# Mutating a nanobody against a Burkholderia DUF1902 protein

The target is a DUF1902 domain-containing protein from the Burkholderia cepacia complex.

Target sequence: MGHDRASLVKVTIKREDGMLFAKSADLEGLFVCAATNEQLSKRLMQAIAKLASFTSGVEVRVDPVLEGGATASDRPIDKFIVHYAAA

Starting nanobody, numbered sequentially along the chain: QVQLVESGGGLVQPGGSLRLSCAASGFTISTYAMAWFRQAPGKEREGVSWLNPIDGRTTYVDSVKDRFTISRHNANNTVYLQMNMLKPEDTAIYYCAASILAGPYTFSGFYDYWGQGTQVTVSS

Predicted complex (target, then binder):
């Protein structure tokens, strides 16, 4: 019953010299780069899952937060819900 | 199809030099954290050198600092490890690895792609 645990990870994204860079104050050590918005969003889901699972010791699922009909191709996704499995 | 191929390994005398190459295909290395790892017989795989994809900053394990230099050539999609002043303790299989996480991580589970390795033997 009390096994549903989730957290919001907000990502700060910068564009510099044709590349995108992302980090987060919500998940220490998250630093990802990519060439496109779509690639960055895909990489962020993978990287958040890896890092959150490593630090928590359990498997996680990561879902994007899609705002206002925006898609990864329109702009990078910068909010993710991390669902932690019960140990 | 993603592939990393190491080359340039071999047998060398103590004090000698070797240059390893890691040619990437199926992806562009410019946005990946590229790294070299090594594994000596009977030992765990250990990180050796790391290259940050954004600012080009390099990081080295203490045992190879000032002797090894990681570099990349984006036009050839290739990463190099220049190894100078080689010691018998440097004998290992050397692996190239790539990660979407841009840090000098030693946990191998953070690396998305690995090469098959190239043998370096420093005989005394």
């Amino acid at each position: 019953m009390g096994h549903d645990r989730a957290s919001l990870v907000k990502v700060t994204i910068k564009r510099e010299d044709g590349m995108l860079f992302a980090k987060s104050a919500d998940l220490e050590g998250l630093f990802v780069c990519a060439a496109t918005n779509e690639q960055l969003s895909k990489r962020l889901m993978q990287a958040i899952a890896k890092l959150a699972s490593f630090t928590s010791g359990v498997e996680v699922r990561v879902d994007p937060v899609l705002e206002g009909g925006a898609t990864a191709s329109d702009r990078p996704i910068d909010k993710f819900i991390v669902h932690y499995a019960a140990a | 199809q993603v592939q990393l191929v190491e080359s340039g390994g071999g047998l060398v005398q103590p004090g000698g030099s070797l240059r390893l190459s890691c040619a990437a295909s199926g992806f562009t290395i410019s946005t990946y954290a590229m790294a070299w790892f090594r594994q000596a017989p009977g030992k765990e795989r250990e990180g050796v050198s790391w290259l940050n994809p954004i600012d080009g900053r390099t990081t080295y394990v203490d045992s190879v600092k000032d002797r090894f230099t990681i570099s990349r050539h984006n036009a050839n999609n290739t990463v190099y490890l220049q190894m100078n002043m080689l010691k018998p303790e440097d004998t290992a299989i050397y692996y190239c690895a790539a990660s979407i996480l841009a840090g000098p991580y030693t946990f191998s589970g953070f690396y998305d792609y690995w090469g098959q390795g190239t043998q370096v033997t420093v005989s005394s």

Every structure and change in binding described here is a computed prediction, not a measurement.

## Mutant 1: G109A

With G109A, the complex is predicted to be more loosely bound than the starting design, our reference. This CDR3 position only grazes the target's Lys50, before and after, so contacts don't explain the loss. The loop may need glycine's backbone freedom.

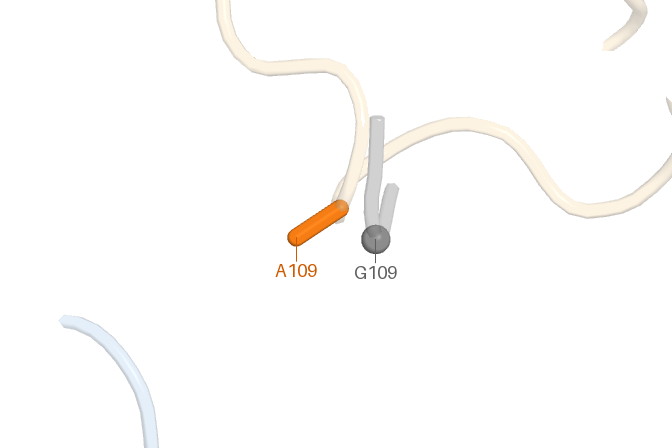
G109A, with no target residue close enough to draw; close-ups show the old side chain in gray, the new one in orange and target residues in blue. Only one of the repeated predictions is pictured each time, with dashes for its possible hydrogen bonds; the text counts only contacts that most of the models share.

## Mutant 2: F110L

Against the reference, F110L loses on predicted binding. Phe110 in CDR3 rests against Lys50, Leu51 and Phe54 on a target helix. Leucine keeps Lys50 and Phe54 but lets go of Leu51, suggesting that the broad ring covers this patch better. The nanobody's Tyr32 also loses its hydrogen bond to the target's Arg43.

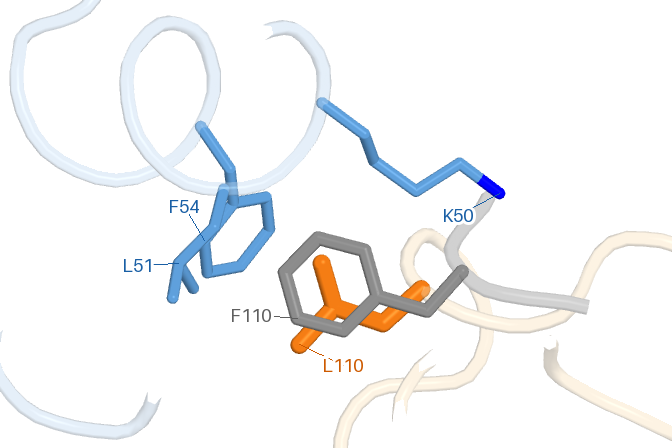
F110L beside target residues Lys50, Leu51 and Phe54.

## Mutant 3: G109E and D112W

The predicted effect of G109E with D112W is much weaker binding. Asp112 in CDR3 forms a salt bridge with the target's Lys50, which neutral tryptophan cannot replace, while glutamate removes the flexible glycine. The complex can't be modelled reliably, and either mutation could be responsible.

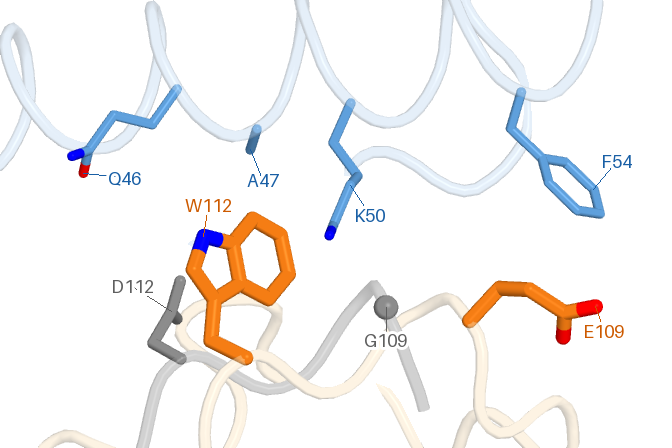
G109E and D112W with target residues Gln46, Ala47, Lys50 and Phe54.

## Mutant 4: S30L and T31F

Together, S30L and T31F are predicted to hurt binding badly. In CDR1, Ser30 only brushes the target's Met19, but Thr31 nestles against the target's Met19, Cys33 and Ala34 and hydrogen-bonds to its Arg43 through both backbone and side chain. Both replacements add bulk and remove a hydroxyl, and no dependable binding arrangement emerges.

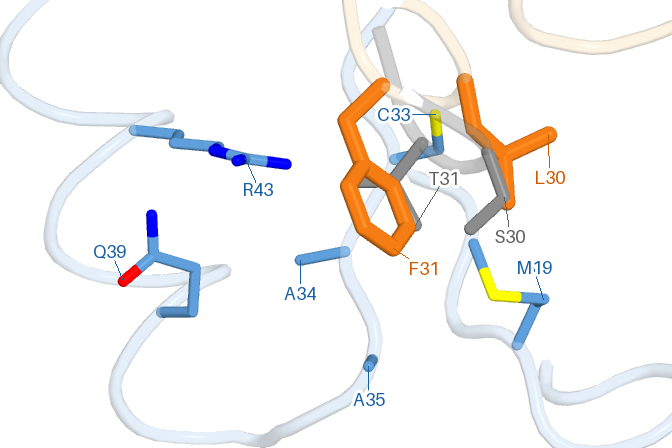
S30L and T31F near target residues Met19, Cys33, Ala34 and Arg43.

## Mutant 5: T31L

Due to T31L, the predicted interaction is severely undermined. The nanobody's placement becomes uncertain even with its Ser30 intact. Leucine can't make threonine's side-chain hydrogen bond to the target's Arg43, and it may crowd the neighbouring strand residues, so this site probably prefers something small and polar.

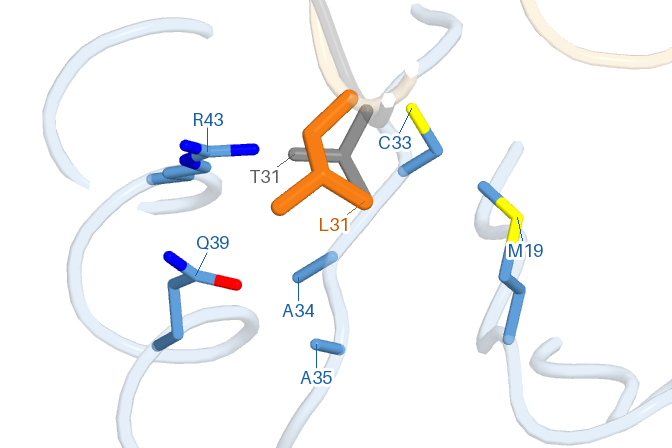
T31L near target residues Met19, Cys33, Ala34 and Arg43.

## Mutant 6: G109P

Following G109P, the nanobody is expected to bind more weakly. Proline keeps the same glancing contact with the target's Lys50. Like alanine, it restricts the backbone, which fits the idea that Gly109 matters for the shape of CDR3.

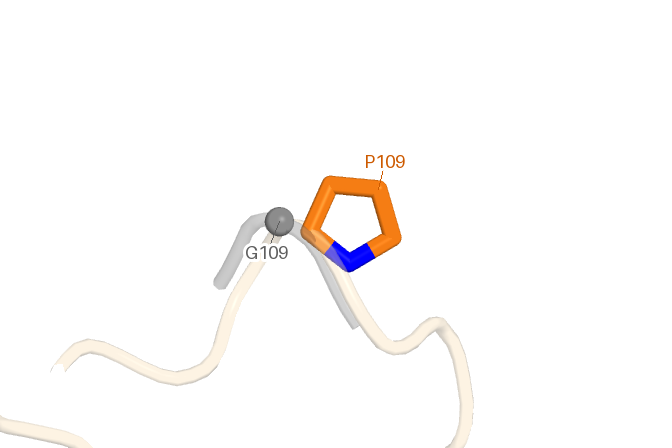
G109P, with no target residue close enough to draw.

## Mutant 7: Y105S

With Y105S, the modelled complex seems far more loosely bound. Tyr105 in CDR3 hydrogen-bonds to the backbone of Gly29 in a target loop. Serine also has a hydroxyl, but probably can't reach that far, and the mutant has no convincing bound structure.

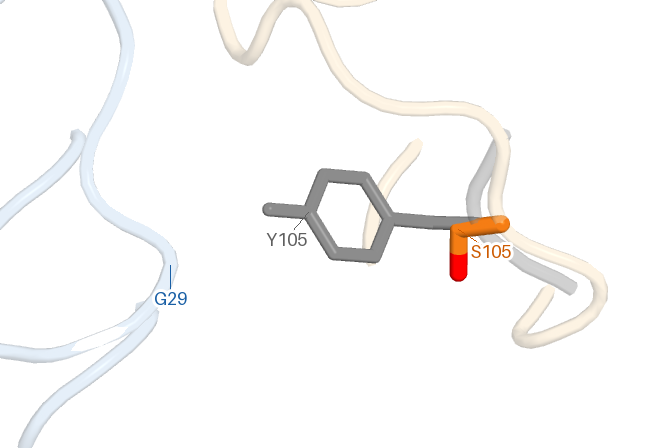
Y105S and the target's Gly29.

## Mutant 8: Y105S and F107T

Against the reference, Y105S with F107T loses heavily on computed binding. Ser105 makes no lasting contact, so the bond to the target's Gly29 is gone. Thr107 still meets the target's Phe54, as Phe107 did.

Elsewhere, the nanobody's Leu101 picks up the target's Leu30, but its Thr31 leaves Cys33, its Phe110 leaves Lys50, and its Tyr32 stops hydrogen-bonding to Arg43. Since Y105S alone fares very poorly, the part played by F107T is unclear.

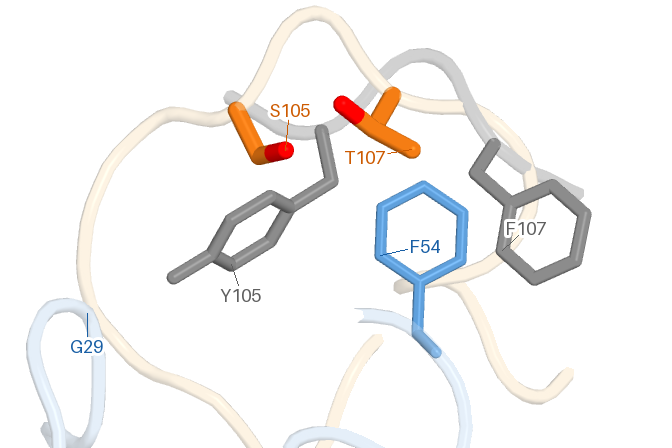
Y105S and F107T with target residues Gly29 and Phe54.

## Mutant 9: A33P and A102L

The expected effect of A33P with A102L is much weaker binding. Ala33 in CDR1 has no regular contact with the target, while Ala102 in CDR3 lies against the target's Phe31 and shares a backbone-to-backbone hydrogen bond with it. Proline could distort CDR1, but without a trustworthy model the two mutations can't be separated.

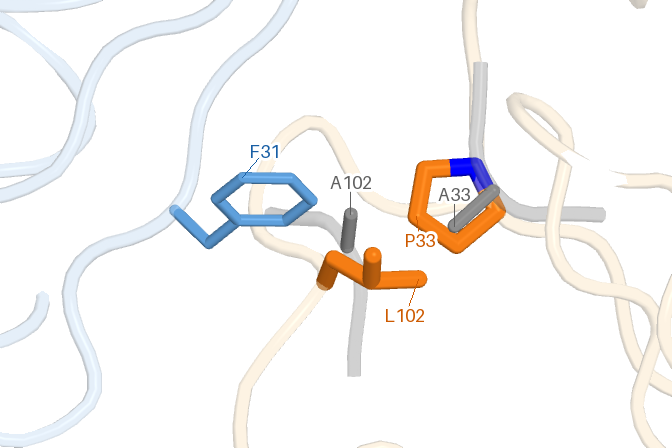
A33P and A102L with the target's Phe31.

## Mutant 10: L101W and G109Y

The L101W and G109Y changes are predicted to hurt binding greatly. Leu101 in CDR3 sits against Ala47 on the target helix, where tryptophan may be too bulky. Tyrosine also replaces a glycine that has already proved sensitive. Where this mutant would sit on the target is unresolved.

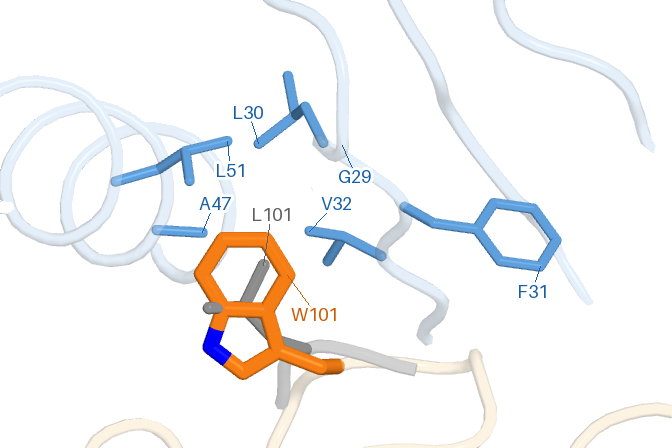
L101W among target residues including Leu30, Phe31, Ala47 and Leu51.

## Mutant 11: Y32S and A102L

Due to Y32S and A102L, the modelled interaction is badly undermined. Tyr32 in CDR1 leans on the target's Arg43 and hydrogen-bonds to it, and serine offers much less surface for that long side chain. Leucine meanwhile adds bulk by the target's Phe31. The structure is too uncertain to show which matters.

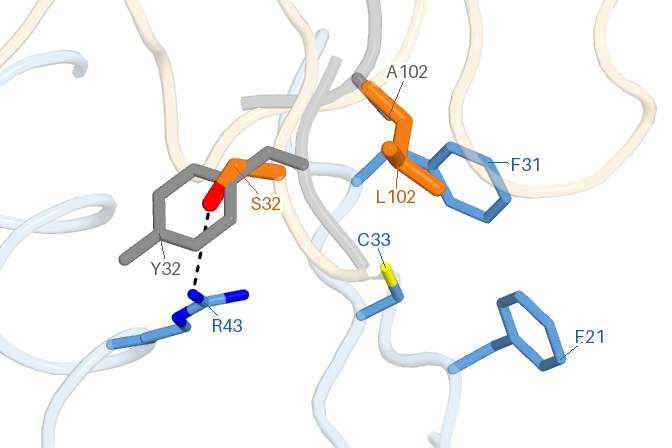
Y32S and A102L with target residues Phe21, Phe31, Cys33 and Arg43.

## Mutant 12: I54L and L101I

Following I54L and L101I, the nanobody is predicted to bind far more weakly. Ile54 in CDR2 fits against the target's Phe21, Phe31 and Cys33, and Leu101 against its Ala47. Both swaps preserve size and hydrophobicity, yet no reliable complex results. Side-chain branching may matter at one or both sites.

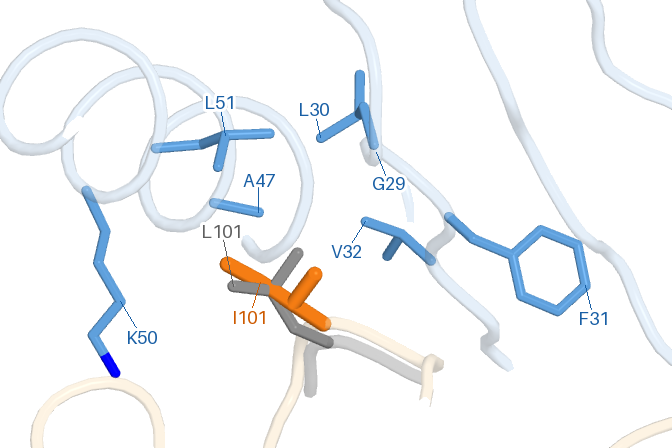
L101I among target residues including Phe31, Ala47, Lys50 and Leu51.

## Mutant 13: N52S

With N52S, the predicted complex seems about as tightly bound as before. Asn52 in CDR2 only skims the target's Phe31, so little is given up when serine loses that contact. The nanobody's Leu101 gains the target's Leu51, with no clear net benefit. The mutation is not kept.

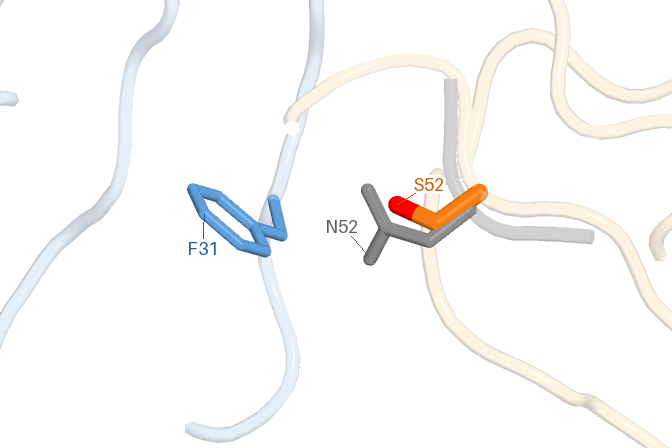
N52S beside the target's Phe31.

## Mutant 14: Y105N

Against the reference, still the starting design, Y105N is predicted to lose by a wide margin. Asparagine can donate hydrogen bonds, but like serine it gives no credible bound structure. Polarity alone seems insufficient: reaching the target's Gly29 probably takes tyrosine's length, and the ring may also support CDR3.

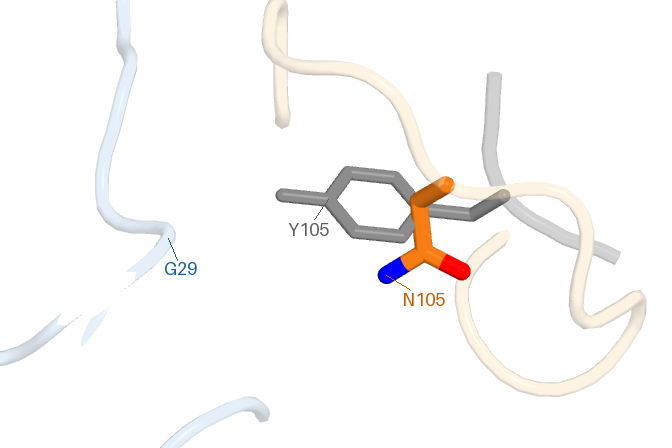
Y105N and the target's Gly29.

## Mutant 15: T31V and F110I

The computed effect of T31V with F110I is a steep drop in binding. Valine mimics threonine's shape but lacks the hydroxyl that bonds to the target's Arg43. Isoleucine removes the ring covering the target's Lys50, Leu51 and Phe54. The complex can't be placed with confidence, and both mutations are plausible causes.

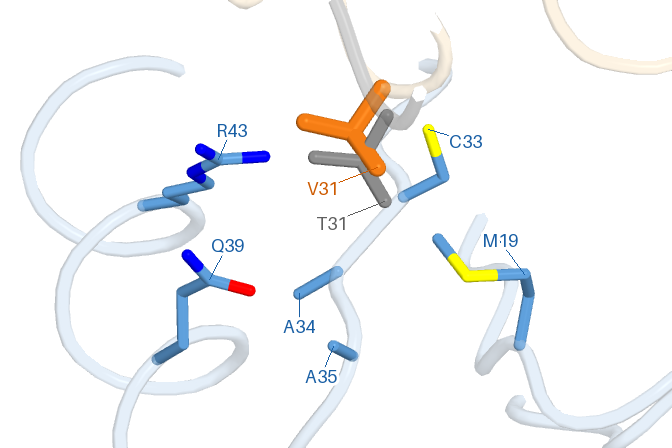
T31V near target residues Met19, Cys33, Ala34 and Arg43.

## Mutant 16: L101F and G109N

Combined, L101F and G109N are expected to hurt binding severely. Phenylalanine puts a rigid ring where leucine met the target's Ala47, and asparagine replaces the CDR3 glycine. No dependable model emerges. Leu101 has only been changed alongside other residues, so its own tolerance remains uncertain.

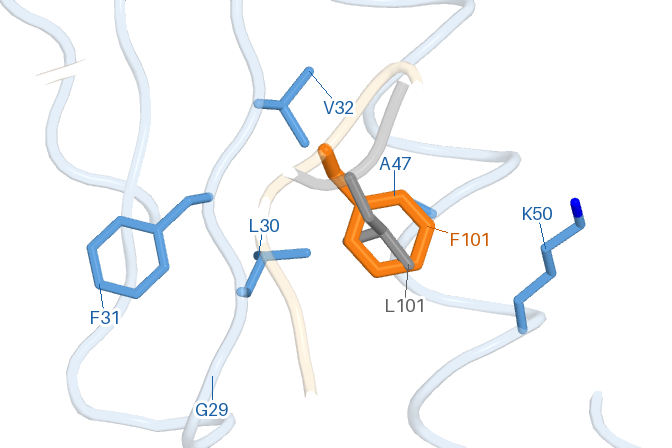
L101F among target residues including Leu30, Phe31, Ala47 and Lys50.

## Mutant 17: I54V and A102L

Due to I54V and A102L, the predicted interaction is reinforced, and this mutant becomes the reference. Val54 keeps isoleucine's contacts with the target's Phe21, Phe31 and Cys33. Leu102 retains the backbone hydrogen bond and side-chain contact with the target's Phe31, and extends to Val32 and Cys33 on its strand. The nanobody's Pro53 loses touch with that cysteine.

The smaller valine may make room for leucine to cover more hydrophobic surface. A102L fared very poorly with A33P or Y32S, so its partner matters, and neither mutation here can take the credit alone.

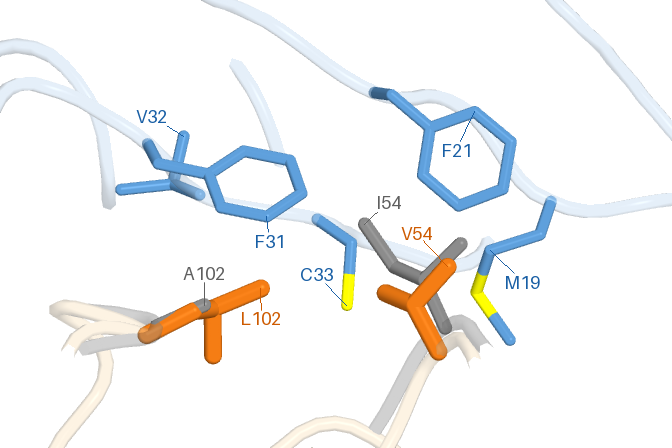
I54V and A102L with target residues Met19, Phe21, Phe31, Val32 and Cys33.

## Mutant 18: F107T and F110S

Following F107T and F110S, the nanobody is predicted to bind far more weakly than the new reference. Both CDR3 rings had rested on the target's Phe54. Thr107 now has no steady partner, and Ser110 loses the target's Leu51 and Phe54, barely reaching Lys50. The nanobody's Val54 also slips off the target's Cys33. Small polar side chains apparently leave the helix's hydrophobic patch uncovered.

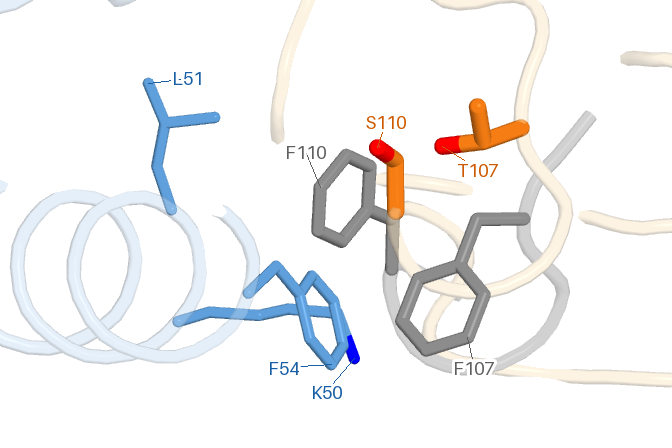
F107T and F110S with target residues Lys50, Leu51 and Phe54.

## Mutant 19: A33L

With A33L added to I54V and A102L, the modelled complex seems more tightly bound, and the mutation is kept. Neither alanine nor leucine at this CDR1 position consistently touches the target, so direct contacts don't explain the gain. Leucine may support the binding loops from within the nanobody.

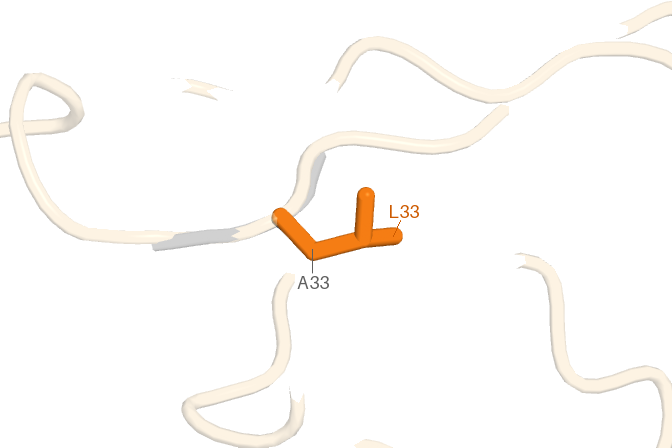
A33L, with no target residue close enough to draw.

## The final design

The best design carries A33L, I54V and A102L. Its interface is modelled with confidence, and its predicted binding is far better than the starting design's.

Final sequence: QVQLVESGGGLVQPGGSLRLSCAASGFTISTYLMAWFRQAPGKEREGVSWLNPVDGRTTYVDSVKDRFTISRHNANNTVYLQMNMLKPEDTAIYYCAASILLGPYTFSGFYDYWGQGTQVTVSS

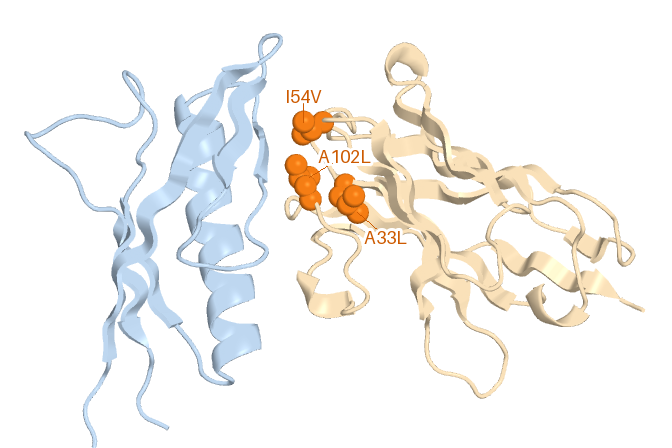
The final complex, with the target in pale blue, the nanobody in pale orange and the mutated side chains as orange spheres.

## What this target wants

On the target's strands and adjoining loop, the predictions favor well-fitted aliphatic side chains. The nanobody's Val54 and Leu102 together cover the target's Phe21, Phe31, Val32 and Cys33, with Leu102 also bonding to Phe31 through its backbone.

Along the target helix, they favor broad hydrophobic coverage. The nanobody's Ile100 meets Arg43, Gln46 and Ala47, and its Leu101 now spans Ala47, Lys50 and Leu51. Its Phe107 and Phe110 share the target's Phe54, with Phe110 also covering Lys50 and Leu51.

The favored polar anchors are the nanobody's small Thr31 bonding to Arg43, its long Tyr105 reaching Gly29 and, less directly tested, its acidic Asp112 pairing with Lys50. Its Tyr32 still leans on Arg43, though without the original hydrogen bond.

Away from the main contacts, the predictions favor leucine at nanobody position 33 and glycine at 109. They argue against replacing Thr31 with a hydrophobic residue, shortening Tyr105, or trading the Phe110 ring for a smaller side chain.